Engineer: The target is a stress-response A/B barrel domain-containing protein from Bacillota: MVKHIVLWKLKKAQSDNAAGIAASLRSRFKALLGIVDGLTAIDVGVNYNGGEYDLCLVADFTDKKAQEAYQTHPEHLKIKELVHQVICGRTSFDYEYTA

The starting binder is this nanobody: QVQLVESGGGLVQPGGSLRLSCVASGFTFSSNILIIMGWFRQAPGKEREGLSRIYIDPSGYTSYSDSVKGRFTISRDNAKNTVYLQMNSLKPEDTAVYYCARTTEFSFSAEEFDYWGQGTQVTVSS

The two are predicted to dock like this:
Amino acid sequence: MVKHIVLWKLKKAQSDNAAGIAASLRSRFKALLGIVDGLTAIDVGVNYNGGEYDLCLVADFTDKKAQEAYQTHPEHLKIKELVHQVICGRTSFDYEYTA
Amino acid sequence: QVQLVESGGGLVQPGGSLRLSCVASGFTFSSNILIIMGWFRQAPGKEREGLSRIYIDPSGYTSYSDSVKGRFTISRDNAKNTVYLQMNSLKPEDTAVYYCARTTEFSFSAEEFDYWGQGTQVTVSS
Repeated sequence: MVKHIVLWKLKKAQSDNAAGIAASLRSRFKALLGIVDGLTAIDVGVNYNGGEYDLCLVADFTDKKAQEAYQTHPEHLKIKELVHQVICGRTSFDYEYTA
Repeated sequence: QVQLVESGGGLVQPGGSLRLSCVASGFTFSSNILIIMGWFRQAPGKEREGLSRIYIDPSGYTSYSDSVKGRFTISRDNAKNTVYLQMNSLKPEDTAVYYCARTTEFSFSAEEFDYWGQGTQVTVSS
């Protein structure tokens, strides 16, 4: 199993739009379930507790191959274009685990 | 061509209700692109004011300005390519020309909206 965690910082112009952006991205990322092989869970949340980043994506994959295929999947790339429209910072963390 | 046509404006007494419609053509609400529809108004001698927005995607996310929150409700009918503004508890200060607008970007201001309707007059008077 693979956990994929991404934190996003929104552009200053978008800073009061986090709830709307998260709602749209959440629905679009969840639509990848059943389309992207090996994607088992995905969610997008709004940070409520301060700090540098505004949004978080958390995804689960069956293995590293599935996570790698997700990165270049055409349907994921369409969502990535929207993400890049609104963010000015990104960091990620991937780790393996046993279910 | 993208076109937005508002209707449903008119004269109403204080405390009354109106439902505005905005019929869109030249694009489909069920497209895979980002579409956000908004309602704006402009009273004589005042700047254009954003009232409400709706995301035309599965989230259906809505937001409202403080001036109309609790009184106005934005909604959509994807099959009719139409956005609505239900206006309740109308006050004389709601008198304005009401505009429907579209953007294809995540936006919080009027300058990011790329298509506008012609407007429909709402007059709240005794």

Where do they meet?

Analyst: On a mostly helical patch of the target, roughly Ala13 to Arg28 plus Leu82, Gln85 and Val86. The binder contributes Leu34 from its CDR1 loop, Tyr55, Asp57, Ser59 and Tyr61 from CDR2, and Glu105 and Phe106 from CDR3. Numbering is sequential along each chain. All structures and binding changes here are computed, not measured in a lab.

Engineer: The first round mutates the binder's phenylalanine 108 to tryptophan, in CDR3. What happens?

Analyst: Predicted binding is about the same, so the starting design remains the running best. Phe108 only grazes target Asp16, while tryptophan lies against target Asn17 and hydrogen-bonds to it. A new hydrogen bond need not bring a gain.

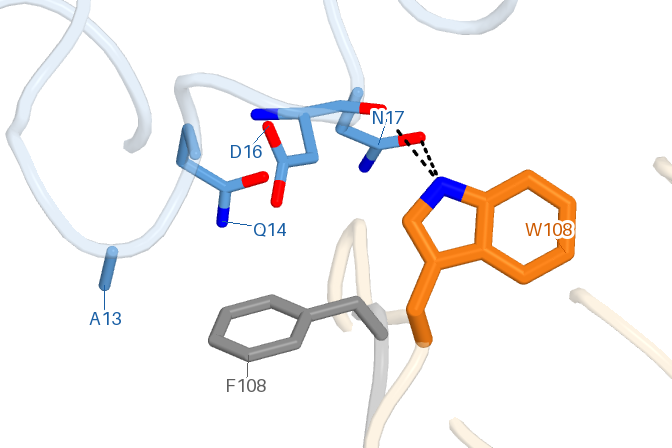
Phenylalanine 108 to tryptophan, with the old side chain gray, the new one orange, and target Ala13, Gln14, Asp16 and Asn17 blue. Dashes in these pictures mark polar contacts in a single prediction; only those that persist from model to model count as bonds in the text.

Engineer: What about aspartate 57 to histidine?

Analyst: A large predicted loss. Asp57 hydrogen-bonds to target Ser24 and forms a salt bridge with target Arg28; with histidine, the binder cannot be placed reliably. Losing the negative charge opposite that arginine is a likely cause.

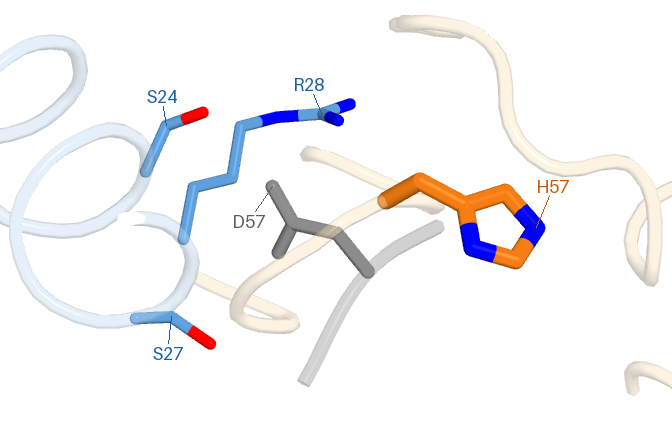
Aspartate 57 to histidine, beside target Ser24, Ser27 and Arg28.

Engineer: Next come arginine 53 to glutamine, serine 59 to aspartate and tyrosine 61 to methionine, all in CDR2.

Analyst: Together they come out far behind in the prediction. Arg53 skims target Asn17, Ser59 touches target Ala23, and Tyr61 covers target Ala19, Gly20 and Ala23. The variant has no dependable pose, and this round cannot separate the mutations' effects.

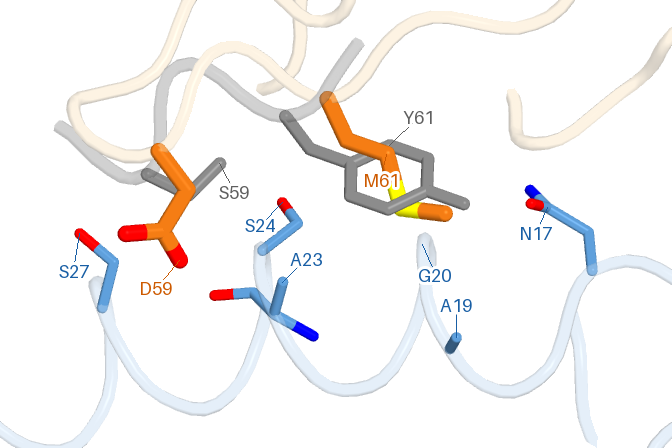
Tyrosine 61 to methionine and serine 59 to aspartate, near target Ala19, Gly20, Ala23 and Ser27.

Engineer: And phenylalanine 106 to methionine?

Analyst: That is predicted to weaken binding greatly. Phe106 nestles against target Ile21, Ser24 and Val86, with backbone hydrogen bonds to target Gln14 and Gln85. Methionine leaves the placement uncertain, suggesting that a flexible hydrophobic chain cannot replace the rigid ring.

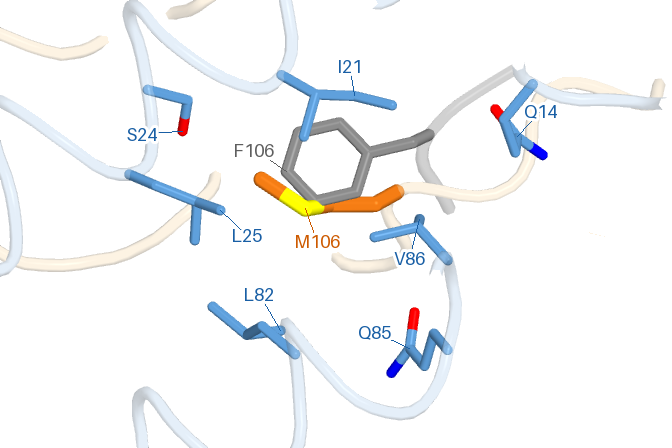
Phenylalanine 106 to methionine, among target Gln14, Ile21, Ser24, Gln85 and Val86.

Engineer: How does tyrosine 55 to asparagine fare?

Analyst: It falls far behind in the prediction. Tyr55 lies over target Gly20 and Ser24 and hydrogen-bonds to target Asn17. Asparagine is probably too short to do both jobs, and no convincing complex emerges.

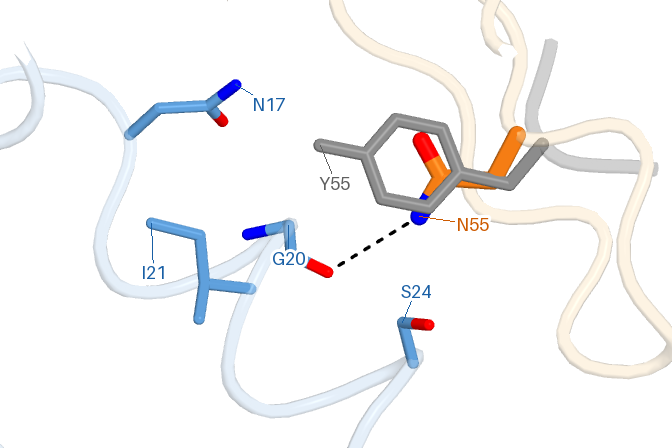
Tyrosine 55 to asparagine, with target Asn17, Gly20, Ile21 and Ser24.

Engineer: In CDR1, what about leucine 34 to serine?

Analyst: The predicted loss is large. Leu34 makes a hydrophobic contact with target Leu82, which small, polar serine probably cannot supply. The variant's pose is unresolved.

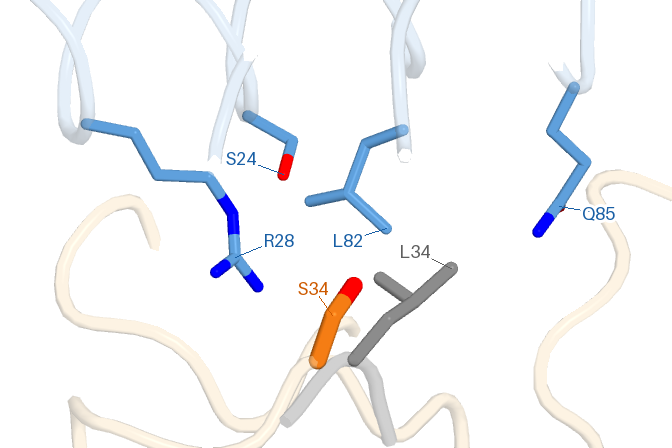
Leucine 34 to serine, with the variant overlaid on the earlier pose, near target Arg28, Leu82 and Gln85.

Engineer: And leucine 34 to isoleucine?

Analyst: A predicted loss, though a smaller one. Isoleucine still touches target Leu82, and binder Ile33 gains a backbone hydrogen bond to target Arg28, so the contacts don't explain it. Leucine's shape may simply fit better.

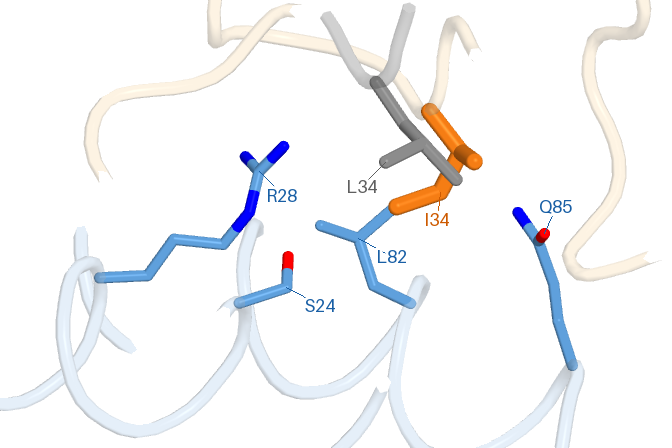
Leucine 34 to isoleucine, with target Ser24, Arg28, Leu82 and Gln85.

Engineer: What does phenylalanine 106 to tyrosine do?

Analyst: It is predicted to strengthen binding, and this variant replaces the start as the running best. Tyrosine keeps phenylalanine's contacts and adds a hydrogen bond to target Ser24, presumably through its hydroxyl. Binder Ser31 and Ile33 also gain backbone hydrogen bonds to target Arg28. A ring with a polar tip seems to suit this partly hydrophobic, partly polar spot.

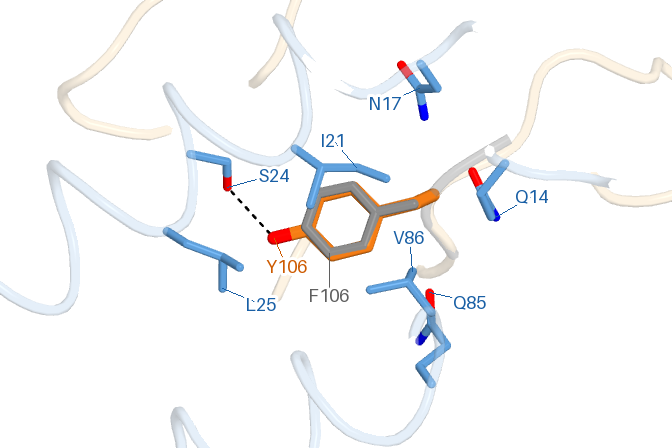
Phenylalanine 106 to tyrosine, among target Gln14, Ile21, Ser24, Gln85 and Val86.

Engineer: With Tyr106 carried forward, what about serine 59 to lysine?

Analyst: It comes out far behind in the prediction. Serine sits against target Ala23, whereas lysine gives no trustworthy pose. A long, charged side chain may be hard to accommodate so near the helix.

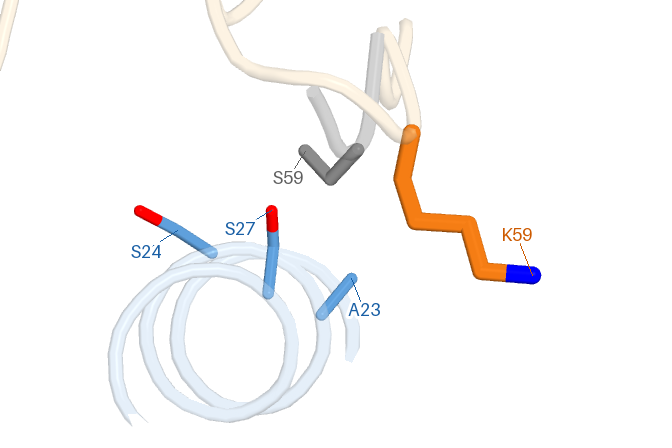
Serine 59 to lysine, beside target Ala23, Ser24 and Ser27.

Engineer: The next round combines tyrosine 55 to glutamate, glutamate 105 to leucine and tyrosine 106 to phenylalanine.

Analyst: That brings a large predicted loss, with no reliable placement. It removes the Tyr55 ring from target Gly20 and Ser24, changes the side chain against target Gln85, and deletes the Tyr106 hydroxyl. Earlier rounds cast suspicion on both tyrosine replacements, but the blame cannot be divided here.

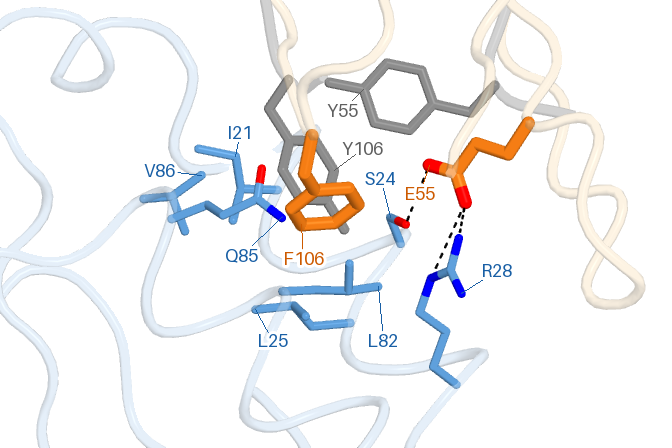
Tyrosine 106 to phenylalanine and tyrosine 55 to glutamate, near target Ile21, Ser24, Gln85 and Val86.

Engineer: And alanine 110 to glutamate, in CDR3?

Analyst: The prediction is essentially level, and the mutation isn't kept. Neither residue makes steady contact with the target, which probably explains why the added charge matters little.

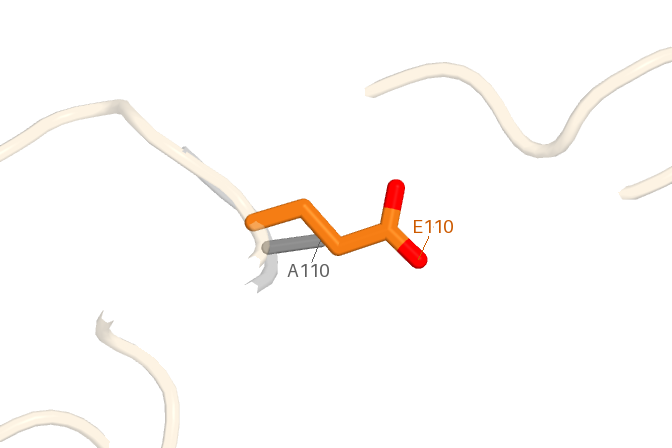
Alanine 110 to glutamate, with no target residue close enough to draw.

Engineer: What about isoleucine 33 to threonine, proline 58 to glycine and glutamate 105 to leucine together?

Analyst: They come out ahead in the prediction, and all three join the running best. Thr33 keeps the backbone hydrogen bond to target Arg28, Gly58 brushes target Ser27 as proline does, and Leu105 takes over the contact with target Gln85. Binder Asp57 now also rests against target Arg28. Glycine's flexibility might let CDR2 settle closer, but no single mutation can be credited.

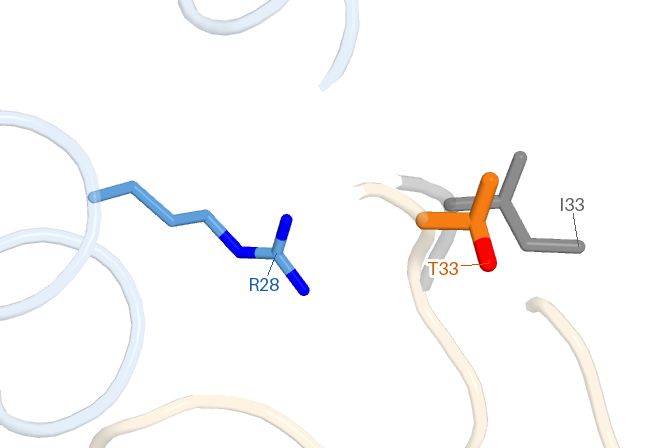
Isoleucine 33 to threonine, beside target Arg28.

Engineer: From there, tyrosine 106 to valine?

Analyst: Predicted binding drops sharply. Valine touches target Gln14, Asn17, Ile21 and Val86 and keeps the backbone bond to Gln14, but loses the hydrogen bonds to target Ser24 and Gln85. Binder Thr33 and Tyr55 also lose theirs, to target Arg28 and Asn17 respectively. The ring may help position the other loops.

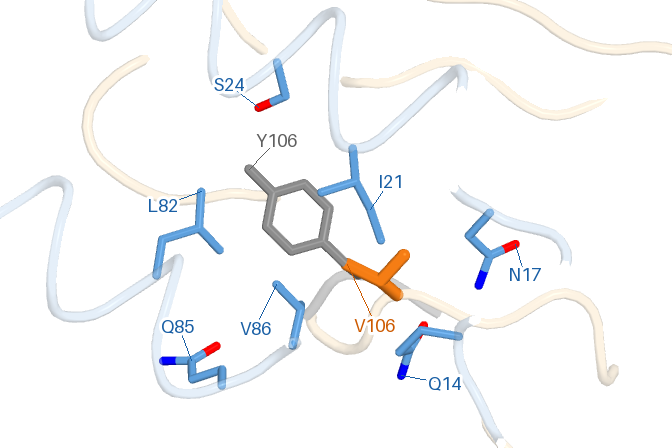
Tyrosine 106 to valine, among target Gln14, Asn17, Ile21, Ser24 and Val86.

Engineer: And tyrosine 106 to glutamine?

Analyst: Another large predicted loss. Glutamine merely leans on target Gln85, and the same bonds from binder Thr33 and Tyr55 disappear. A polar tip without the ring appears insufficient.

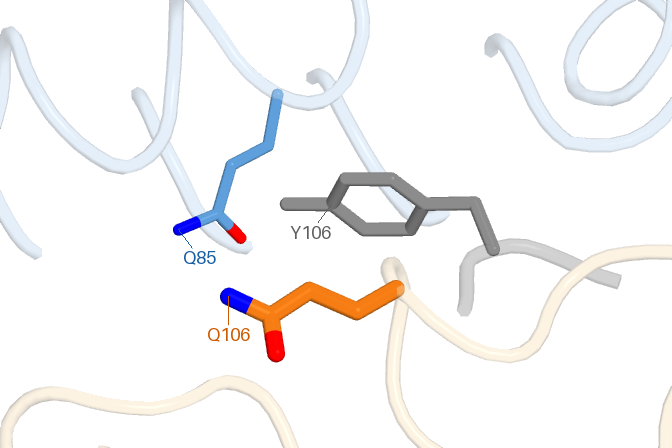
Tyrosine 106 to glutamine, with the old binder overlaid on the new pose, beside target Gln85.

Engineer: How about tyrosine 55 to aspartate?

Analyst: It is predicted to weaken binding severely, leaving no credible pose. Like asparagine, aspartate probably cannot cover target Gly20 and Ser24 while reaching Asn17. Glycine leaves the helix backbone exposed, offering a good seat for a flat ring.

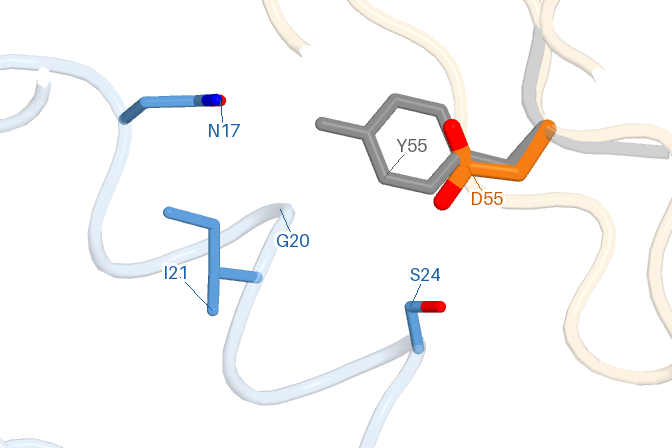
Tyrosine 55 to aspartate, with the variant overlaid on the earlier pose, near target Asn17, Gly20 and Ser24.

Engineer: What does phenylalanine 108 to threonine give?

Analyst: A predicted gain, so Thr108 enters the running best. By now Phe108 lies against target Asp16 and Asn17; threonine instead meets target Gln14 and Asn17. A small polar side chain may suit this polar edge better than a ring, consistent with tryptophan bringing no benefit.

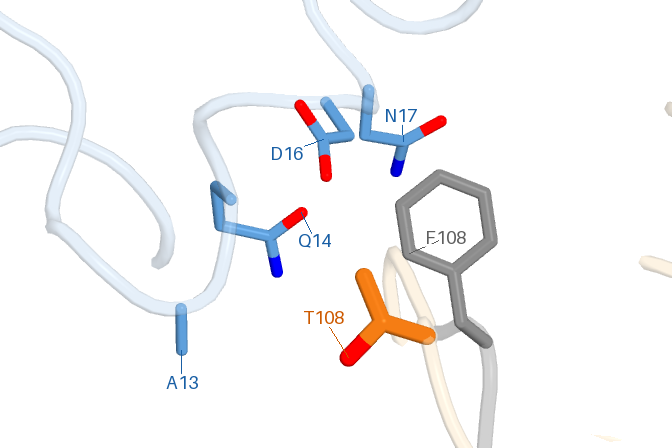
Phenylalanine 108 to threonine, with target Ala13, Gln14, Asp16 and Asn17.

Engineer: And serine 59 to isoleucine?

Analyst: It lands far behind in the prediction. Ser59 touches target Ala23 and now has a backbone hydrogen bond to target Ser27, while isoleucine holds no steady contact. Binder Tyr106 gains contact with target Leu82, but binder Tyr55 loses its bond to target Asn17, and binder Asp57 its packing against target Ser24. As with lysine, extra bulk may displace the loop.

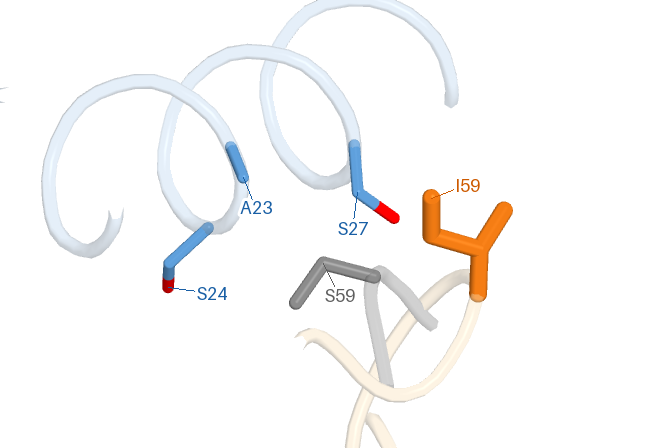
Serine 59 to isoleucine, beside target Ala23, Ser24 and Ser27.

Engineer: What about tyrosine 61 to methionine alone?

Analyst: A large predicted loss, so Tyr61 stays. Target Ala19, Gly20 and Ala23 form a shallow surface that a broad ring probably covers better than a narrow chain. With methionine, the binder's position is uncertain.

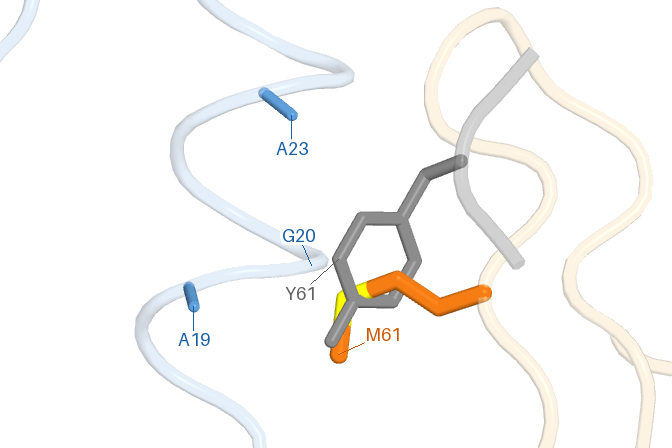
Tyrosine 61 to methionine, with target Ala19, Gly20 and Ala23.

Engineer: Which design is best overall?

Analyst: The one carrying Thr33, Gly58, Leu105, Tyr106 and Thr108. It comes out far ahead of the start in the prediction, with a confidently modelled interface. Its sequence is: QVQLVESGGGLVQPGGSLRLSCVASGFTFSSNTLIIMGWFRQAPGKEREGLSRIYIDGSGYTSYSDSVKGRFTISRDNAKNTVYLQMNSLKPEDTAVYYCARTTLYSTSAEEFDYWGQGTQVTVSS

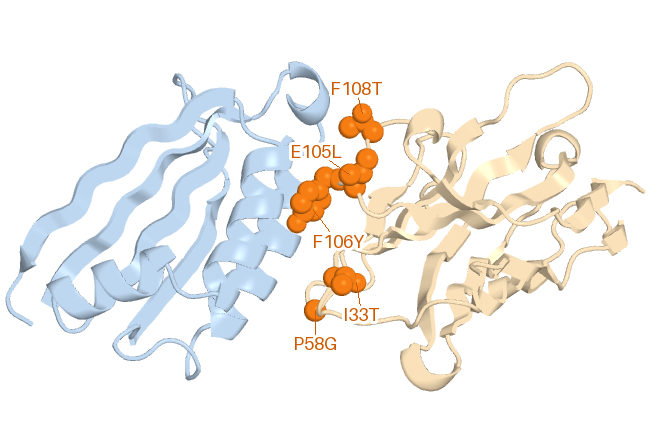
The whole final complex, with the target pale blue, the binder pale orange, and side chains that differ from the start as orange spheres.

Engineer: So what does this target want from a binder?

Analyst: The predictions favor tyrosines at three binder positions: 55 over target Gly20 and bonded to Asn17, 61 across target Ala19 to Ala23, and 106 against target Ile21 and Val86 and bonded to Ser24. Around them, they favor binder Asp57 opposite target Arg28, which CDR1 also holds through backbone hydrogen bonds, and binder Leu34 against target Leu82. Binder position 59 does best as a small serine, and 108 as a polar threonine. The binder's Thr33, Gly58 and Leu105 are supported only as a set.

The predictions argue against non-aromatic replacements for those tyrosines, removing the negative charge at 57, or adding bulk at 59. At 34, even isoleucine falls short of leucine.